The binder covers a patch near the N-terminus of a transglycosylase SLT domain-containing protein from Enterobacterales. This surface combines the chain's first residues and a largely hydrophobic helix face with nearby loops and helix ends bearing aromatic, polar and charged groups. The binder is an 82-residue minibinder that meets it with its second and third helices. All structures and binding effects here are computed predictions, with no experimental measurement behind them.

Target sequence: MQIGVFVLTQLFAQCAPSVAPETLMPLVSVESAQEPFAVANITDNTSHYFDKQSDAVKFLNMLTRQGKNFSAGLMQINAKNFSGLGLTNETVFDYCTNIKAGSQILKKCYLKTAKKEKNEQVAIRKALSCYYSGNEKRGYKKEANGTSYIERIELKSVRGKSPVVPALITGNKQTKESIKNKSFFMMDSETEGWDIFKDY

Starting binder: GLEAKRMGLEAELAGVLQQTKDLGTDEADEVVEEWQRQLDKFKKMAEDQAKKQPEHALKQYILMLEVMVAAAKQELARLQAQ

This is the structural model for those sequences.
Amino acid sequence: MQIGVFVLTQLFAQCAPSVAPETLMPLVSVESAQEPFAVANITDNTSHYFDKQSDAVKFLNMLTRQGKNFSAGLMQINAKNFSGLGLTNETVFDYCTNIKAGSQILKKCYLKTAKKEKNEQVAIRKALSCYYSGNEKRGYKKEANGTSYIERIELKSVRGKSPVVPALITGNKQTKESIKNKSFFMMDSETEGWDIFKDY
Amino acid sequence: GLEAKRMGLEAELAGVLQQTKDLGTDEADEVVEEWQRQLDKFKKMAEDQAKKQPEHALKQYILMLEVMVAAAKQELARLQAQ
Repeated sequence: MQIGVFVLTQLFAQCAPSVAPETLMPLVSVESAQEPFAVANITDNTSHYFDKQSDAVKFLNMLTRQGKNFSAGLMQINAKNFSGLGLTNETVFDYCTNIKAGSQILKKCYLKTAKKEKNEQVAIRKALSCYYSGNEKRGYKKEANGTSYIERIELKSVRGKSPVVPALITGNKQTKESIKNKSFFMMDSETEGWDIFKDY
Repeated sequence: GLEAKRMGLEAELAGVLQQTKDLGTDEADEVVEEWQRQLDKFKKMAEDQAKKQPEHALKQYILMLEVMVAAAKQELARLQAQ
């Protein structure tokens, strides 16, 4: 049920033009594995993937009735943000609606961190931590699987330009062998954690 | 209307996929198969949504067709450049 990288890239351009696709793709990959009907039950620490929107909606309605915290869809929008973003348990699974909502949250985070951080790459990473937890530091903390949220995002990076939220860049500098210039704006589907972020 | 737009986009996508298939390589055939799988998934998702919200489902499906046409054209261009 995973939405393909090429489809997602075009969807990002249409629905979230103010955030670089090179930032959105790794974020969506980490948040939902590109699954449009993904649900994280935050309260019980379980992940659920549905083939049908109707089943995902039923599950969210059940979690709501149980008073549980959850995140939903491609960008894993947390239930606490639904009211302020005009979302419901049904509309959160609309592809463009979900991406637009998530990009608005990330943009708000980045505008705050960019005021404090002259280094653009530090500001982006703090914004991603803010997106994850509302906290500029929590995303750096290693979790039970031995990785932090920021580390997981970095493993999925791609290079490019951003109109508002700049491209996430990883490593000490440019990745020399992978900088063939033709890989700017391209998604590299190679394996394991650095396909998206590093074009090698 | 919306149905005419849907039909036009489906025809346009089919045309792009046929041009990709006409390249005659194994890679091109795999690309076409993947696009067909993606289209089938979006059709099924749209059918499920249409049970409660037929007009909304059609609008969402049209959006995804527009996105798929643009993406498939870019992938065809990449393959032609090889």

Each candidate is compared with the parent, the best design so far. Residues belong to the binder unless marked as the target's.

The first candidate changes lysine 52 to leucine and glutamine 74 to methionine, and predicted binding is weaker. Position 52 only grazes the target with either side chain. On helix 3, Met74 gives up the hydrogen bond to target Gln10, and Ala71 loses contact with target Phe6. The missing bond is a plausible cause, though neither substitution is tested alone.

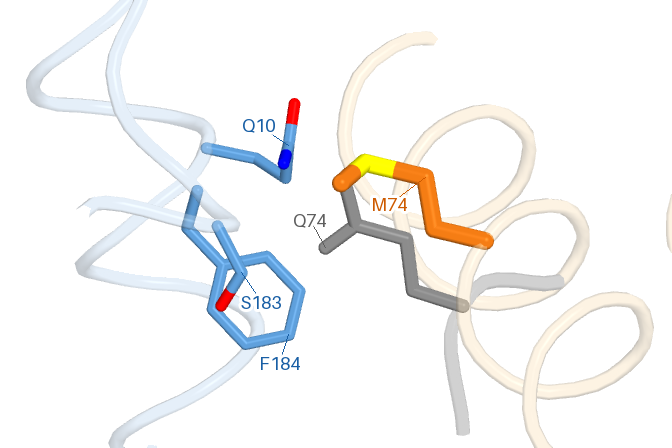
Glutamine 74 to methionine, with the old side chain gray, the new one orange, and target Gln10, Ser183 and Phe184 blue. Here and below, any dashes link polar atoms that lie close in one sampled model; the text counts only contacts that most of the models share.

With glutamine 38 to arginine and alanine 70 to serine, the binder is predicted to bind far more weakly. In the parent, Gln38 on helix 2 hydrogen-bonds to the backbone of target Gln2 and Gly4, while Ala70 rests against target Gln10. The candidate cannot be placed reliably, so its contacts offer no explanation.

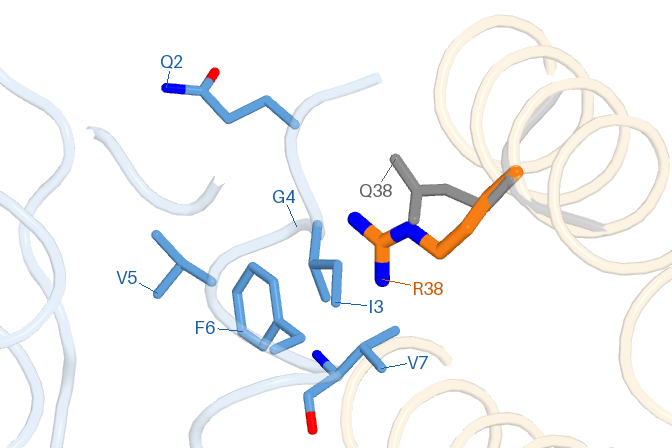
Glutamine 38 to arginine, overlaid on the parent's pose beside target Gln2 through Val7.

Changing glutamine 38 to tyrosine leaves predicted binding about the same. Tyr38 keeps the backbone bond to target Gly4 and lies against target Met1 and Val7. The binder shifts, however, separating Phe42 from target Ile3 and breaking Asp48's bonds to target Ser54. Gains and losses may cancel, and the parent stays.

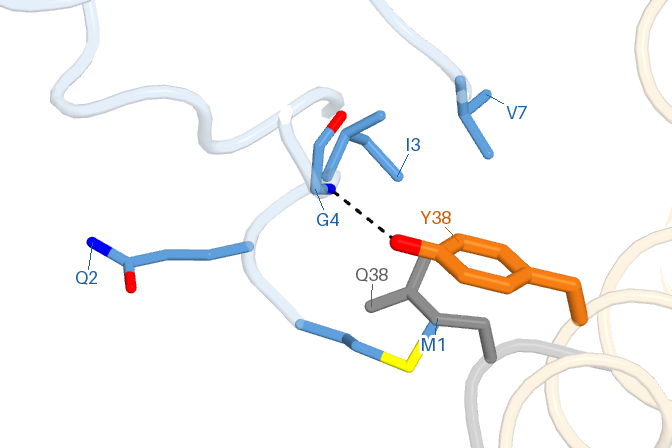
Glutamine 38 to tyrosine, near target Met1, Gly4 and Val7.

Pairing lysine 41 to phenylalanine with valine 67 to alanine has a negative predicted effect. Phe41 retains the contact with target Met1 and adds target Pro36. Val67 spans target Val7, Gln10 and Leu11, whereas the smaller alanine reaches only the leucine, and Met64 and Met68 now touch target Val7. This candidate alone cannot separate the two effects.

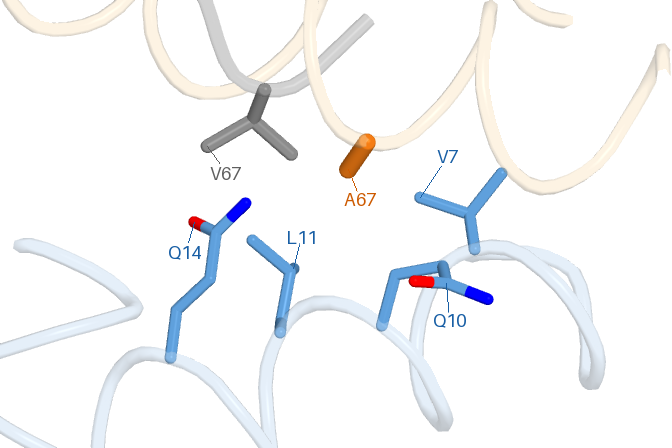
Valine 67 to alanine, facing target Val7, Gln10, Leu11 and Gln14.

Glutamine 38 to isoleucine together with methionine 64 to tryptophan is predicted to diminish binding sharply. No dependable placement emerges. Isoleucine cannot make Gln38's side-chain hydrogen bonds, and tryptophan may be too bulky where Met64 fits against target Leu11 and Tyr95. Either could be responsible.

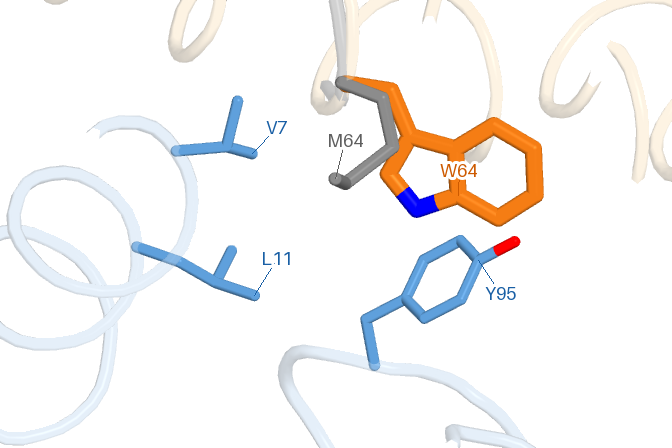
Methionine 64 to tryptophan, laid onto the parent's pose with target Val7, Leu11 and Tyr95.

Predicted binding is weaker after changing aspartate 48 to glutamate. Asp48, late in helix 2, lies against target Lys52 and hydrogen-bonds to the backbone of target Gln53 and Ser54, as well as to that serine's side chain. Glu48 keeps the lysine and serine contacts but loses the backbone bonds. Carboxylates suit the exposed amides at the start of a helix, and the extra methylene probably carries this one out of position.

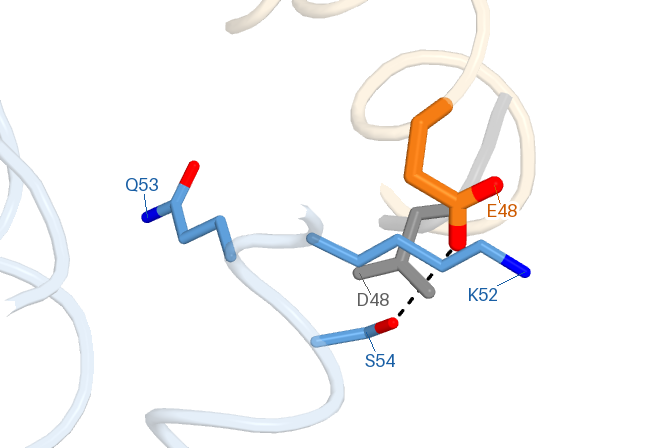
Aspartate 48 to glutamate, beside target Lys52, Gln53 and Ser54.

For glutamine 60 to arginine, the predicted effect is strongly negative. Gln60 on helix 3 sits against target Asp94, so a positive charge might seem welcome, yet the candidate has no trustworthy bound arrangement. The larger side chain may fit poorly, though there are no contacts to confirm this.

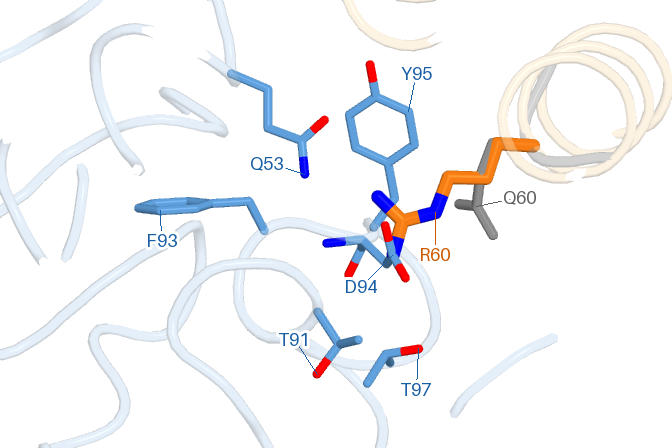
Glutamine 60 to arginine, superimposed on the parent's pose near target Gln53, Asp94 and Tyr95.

A candidate changing alanine 71 to methionine is predicted to bind much more weakly. Ala71 brings its methyl group against target Phe6, and with methionine the binder's position becomes uncertain. The helices probably approach too closely here for a long side chain.

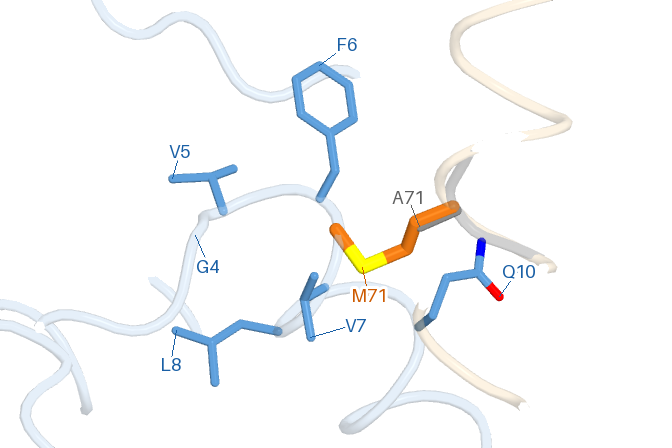
Alanine 71 to methionine, overlaid on the parent's pose by target Phe6, Val7 and Gln10.

Aspartate 48 to tyrosine plus leucine 63 to valine makes predicted binding far weaker. Tyr48 still meets target Lys52 but forms none of aspartate's hydrogen bonds. The shorter Val63 hardly reaches target Leu11, and Ala70 parts from target Gln10. Both helices lose contacts, so either substitution may contribute.

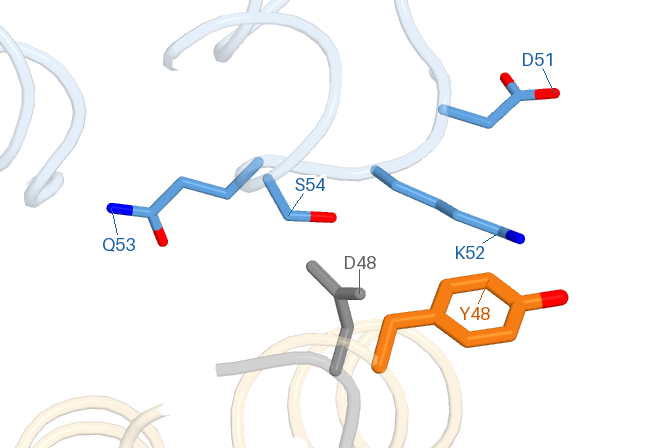
Aspartate 48 to tyrosine, alongside target Asp51 through Ser54.

On its own, aspartate 48 to leucine is predicted to diminish binding greatly. Leucine touches target Lys52 but cannot bond to target Gln53 or Ser54, and Ala70 and Ala71 lose their contacts too. Glutamate keeps one hydrogen bond and costs less, which suggests that this position depends on its polar bonds.

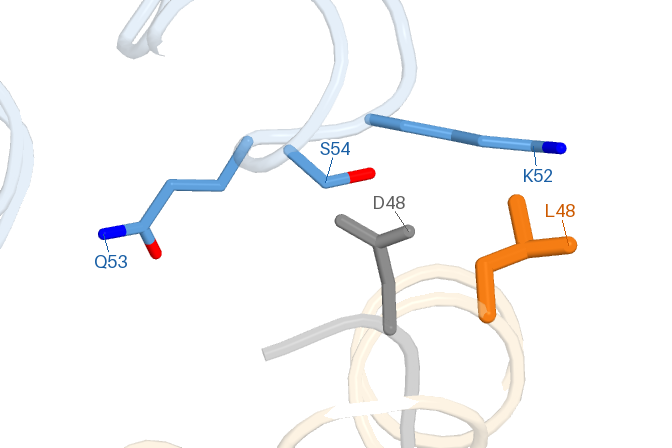
Aspartate 48 to leucine, with target Lys52, Gln53 and Ser54.

Lysine 41 to phenylalanine alone is predicted to boost binding greatly. Where lysine touches only target Met1, the ring also reaches target Pro36, and these nonpolar partners probably favor it over a charged chain. Trp35 gains contact with target Phe6, and Gln38 with target Ile3. This candidate becomes the parent. It also implies that valine 67 to alanine causes the loss in the earlier pairing.

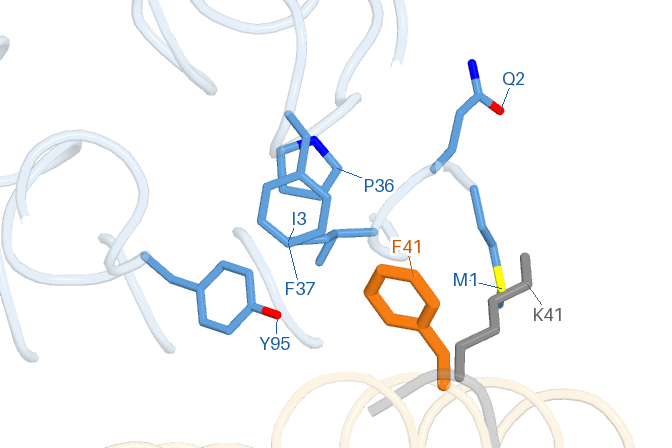
Lysine 41 to phenylalanine, among target Met1, Pro36 and Phe37.

Combining phenylalanine 42 to proline with glutamate 75 to glycine has a large negative predicted effect. Phe42 nestles among target Ile3, Val7 and Tyr95, while proline merely brushes the tyrosine and may distort helix 2. Gly75 gives up the contact with target Phe6, and Gln49 loses its hold on target Gln53. Each substitution's share is unresolved.

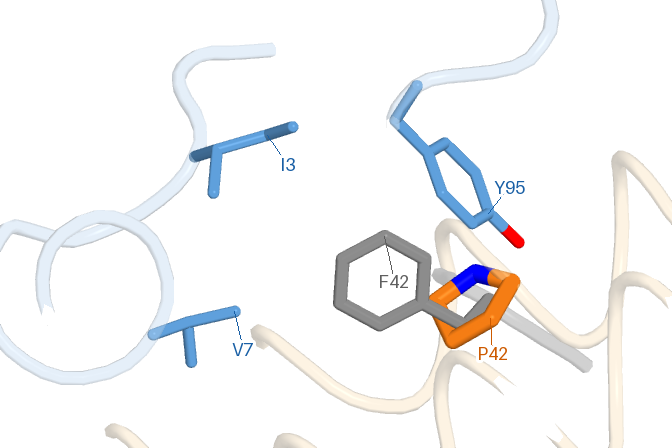
Phenylalanine 42 to proline, facing target Ile3, Val7 and Tyr95.

Predicted binding is far weaker with phenylalanine 42 to serine. The small polar side chain makes no lasting contact with the target. Met45 now touches target Tyr95, but apparently cannot replace the ring's coverage of this hydrophobic cluster.

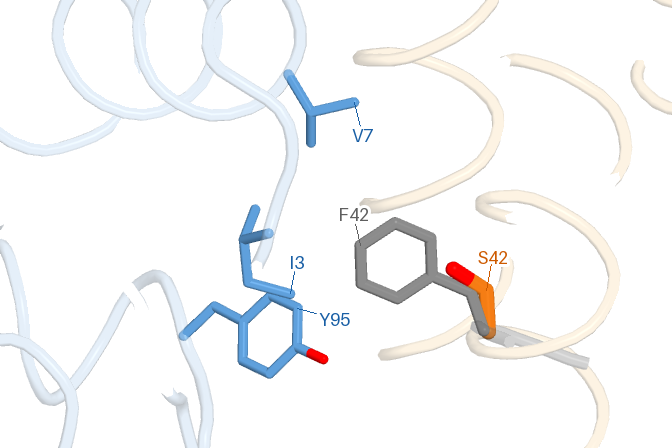
Phenylalanine 42 to serine, opposite target Ile3, Val7 and Tyr95.

With tryptophan 35 to tyrosine and methionine 45 to asparagine, both on helix 2, the binder is predicted to bind more tightly. Tyr35 keeps target Val7 but releases target Phe6. Asn45 preserves methionine's contact with target Phe37 and adds hydrogen bonds to the backbone of target Asp51 and Gln53. Phe41 gains target Phe37 and Asp51, although a few contacts disappear, including Gln38's bond to target Gln2. The new backbone bonds may explain the gain, but neither substitution is isolated. Both carry forward into the new parent.

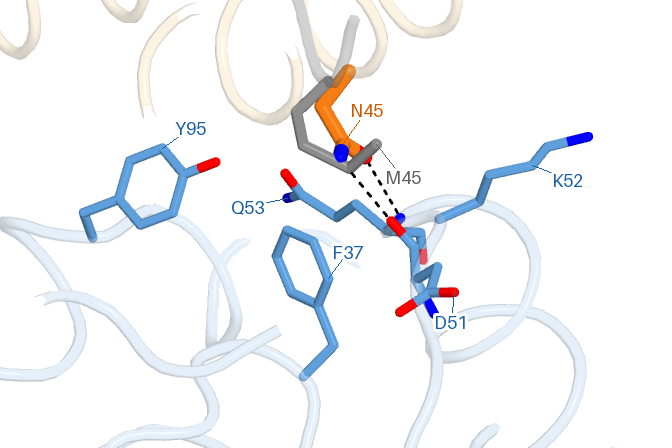
Methionine 45 to asparagine, near target Phe37, Asp51 and Gln53.

The predicted effect of glutamine 60 to histidine is negative. His60 stays against target Asp94 and adds target Phe197, while Leu63 loses target Leu11 and Phe42 regains target Val7. These contacts do not clearly explain the decline.

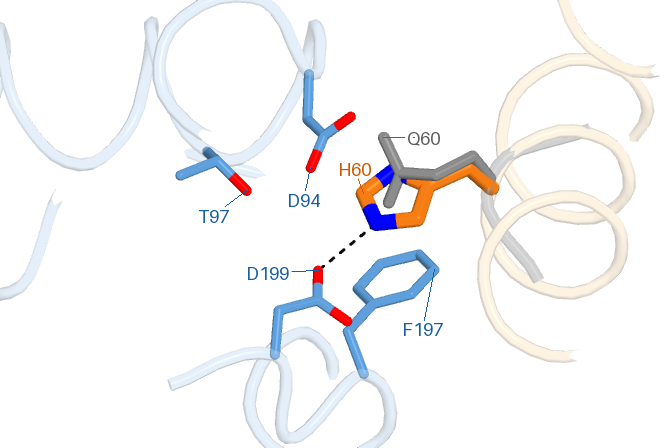
Glutamine 60 to histidine, with the parent laid onto the new pose near target Asp94 and Phe197.

Changing histidine 56 to valine and glutamine 60 to tryptophan gives much weaker predicted binding. Valine cannot make His56's hydrogen bond to target Asp94, and Trp60 leans on target Tyr95 instead of that aspartate. Losing both contacts with the acidic residue is a likely cause, but the substitutions cannot be weighed separately.

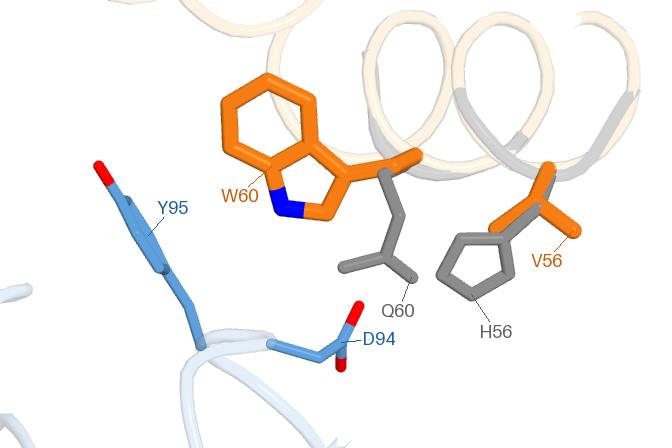
Histidine 56 to valine and glutamine 60 to tryptophan, beside target Asp94 and Tyr95.

Glutamine 38 to histidine has an essentially neutral predicted effect. His38 preserves the contacts with target Met1 and Ile3 and the backbone bond to target Gly4, and adds target Val7, while Leu63 loses target Leu11. Histidine seems to do the same job as glutamine, which is retained.

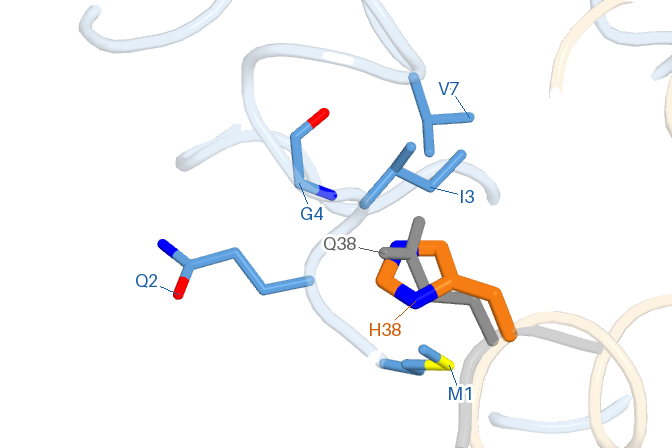
Glutamine 38 to histidine, by target Met1, Ile3, Gly4 and Val7.

After glutamate 75 to glutamine, predicted binding is about unchanged. Both side chains lie against target Phe6 from late in helix 3, suggesting that the charge matters little. The parent is kept.

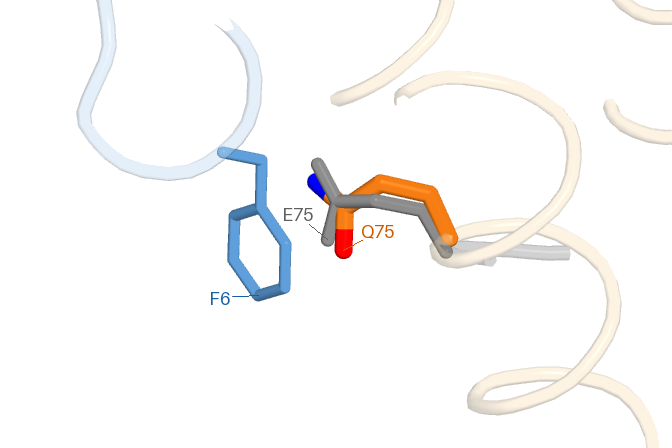
Glutamate 75 to glutamine, next to target Phe6.

The best design overall carries tryptophan 35 to tyrosine, lysine 41 to phenylalanine and methionine 45 to asparagine. It is predicted to bind far more tightly than the starting binder, with a confidently modelled interface.

Final binder: GLEAKRMGLEAELAGVLQQTKDLGTDEADEVVEEYQRQLDFFKKNAEDQAKKQPEHALKQYILMLEVMVAAAKQELARLQAQ

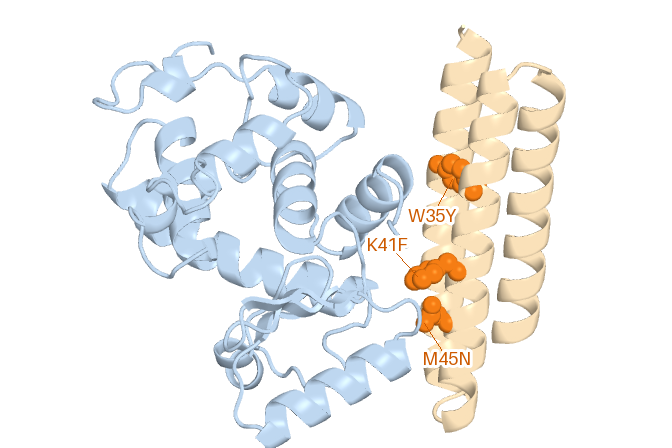
The final complex, with the target pale blue, the binder pale orange and the substituted side chains as orange spheres.

Against this target, the predictions favor a hydrophobic center bordered by well-placed hydrogen bonds. On helix 2, that means Phe41 over target Met1, Pro36 and Phe37, and Phe42 against target Ile3 and Tyr95. Short polar side chains suit the target stretch from Asp51 to Ser54: aspartate at 48, and asparagine at 45, the latter tested only alongside Tyr35. Position 38 accepts glutamine, histidine or tyrosine, each bonding to the backbone of target Gly4.

On helix 3, the predictions favor Val67 across target Val7, Gln10 and Leu11, a small Ala71 by target Phe6, and Gln60 at target Asp94, while position 75 takes glutamate or glutamine. Paired substitutions give less certain support for the hydrogen bonds of His56 and Gln74 and the nonpolar packing of Leu63 and Met64. The changes to avoid are removing the ring at 42, making 48 longer or nonpolar, shrinking 67, and putting larger side chains at 60 or 71.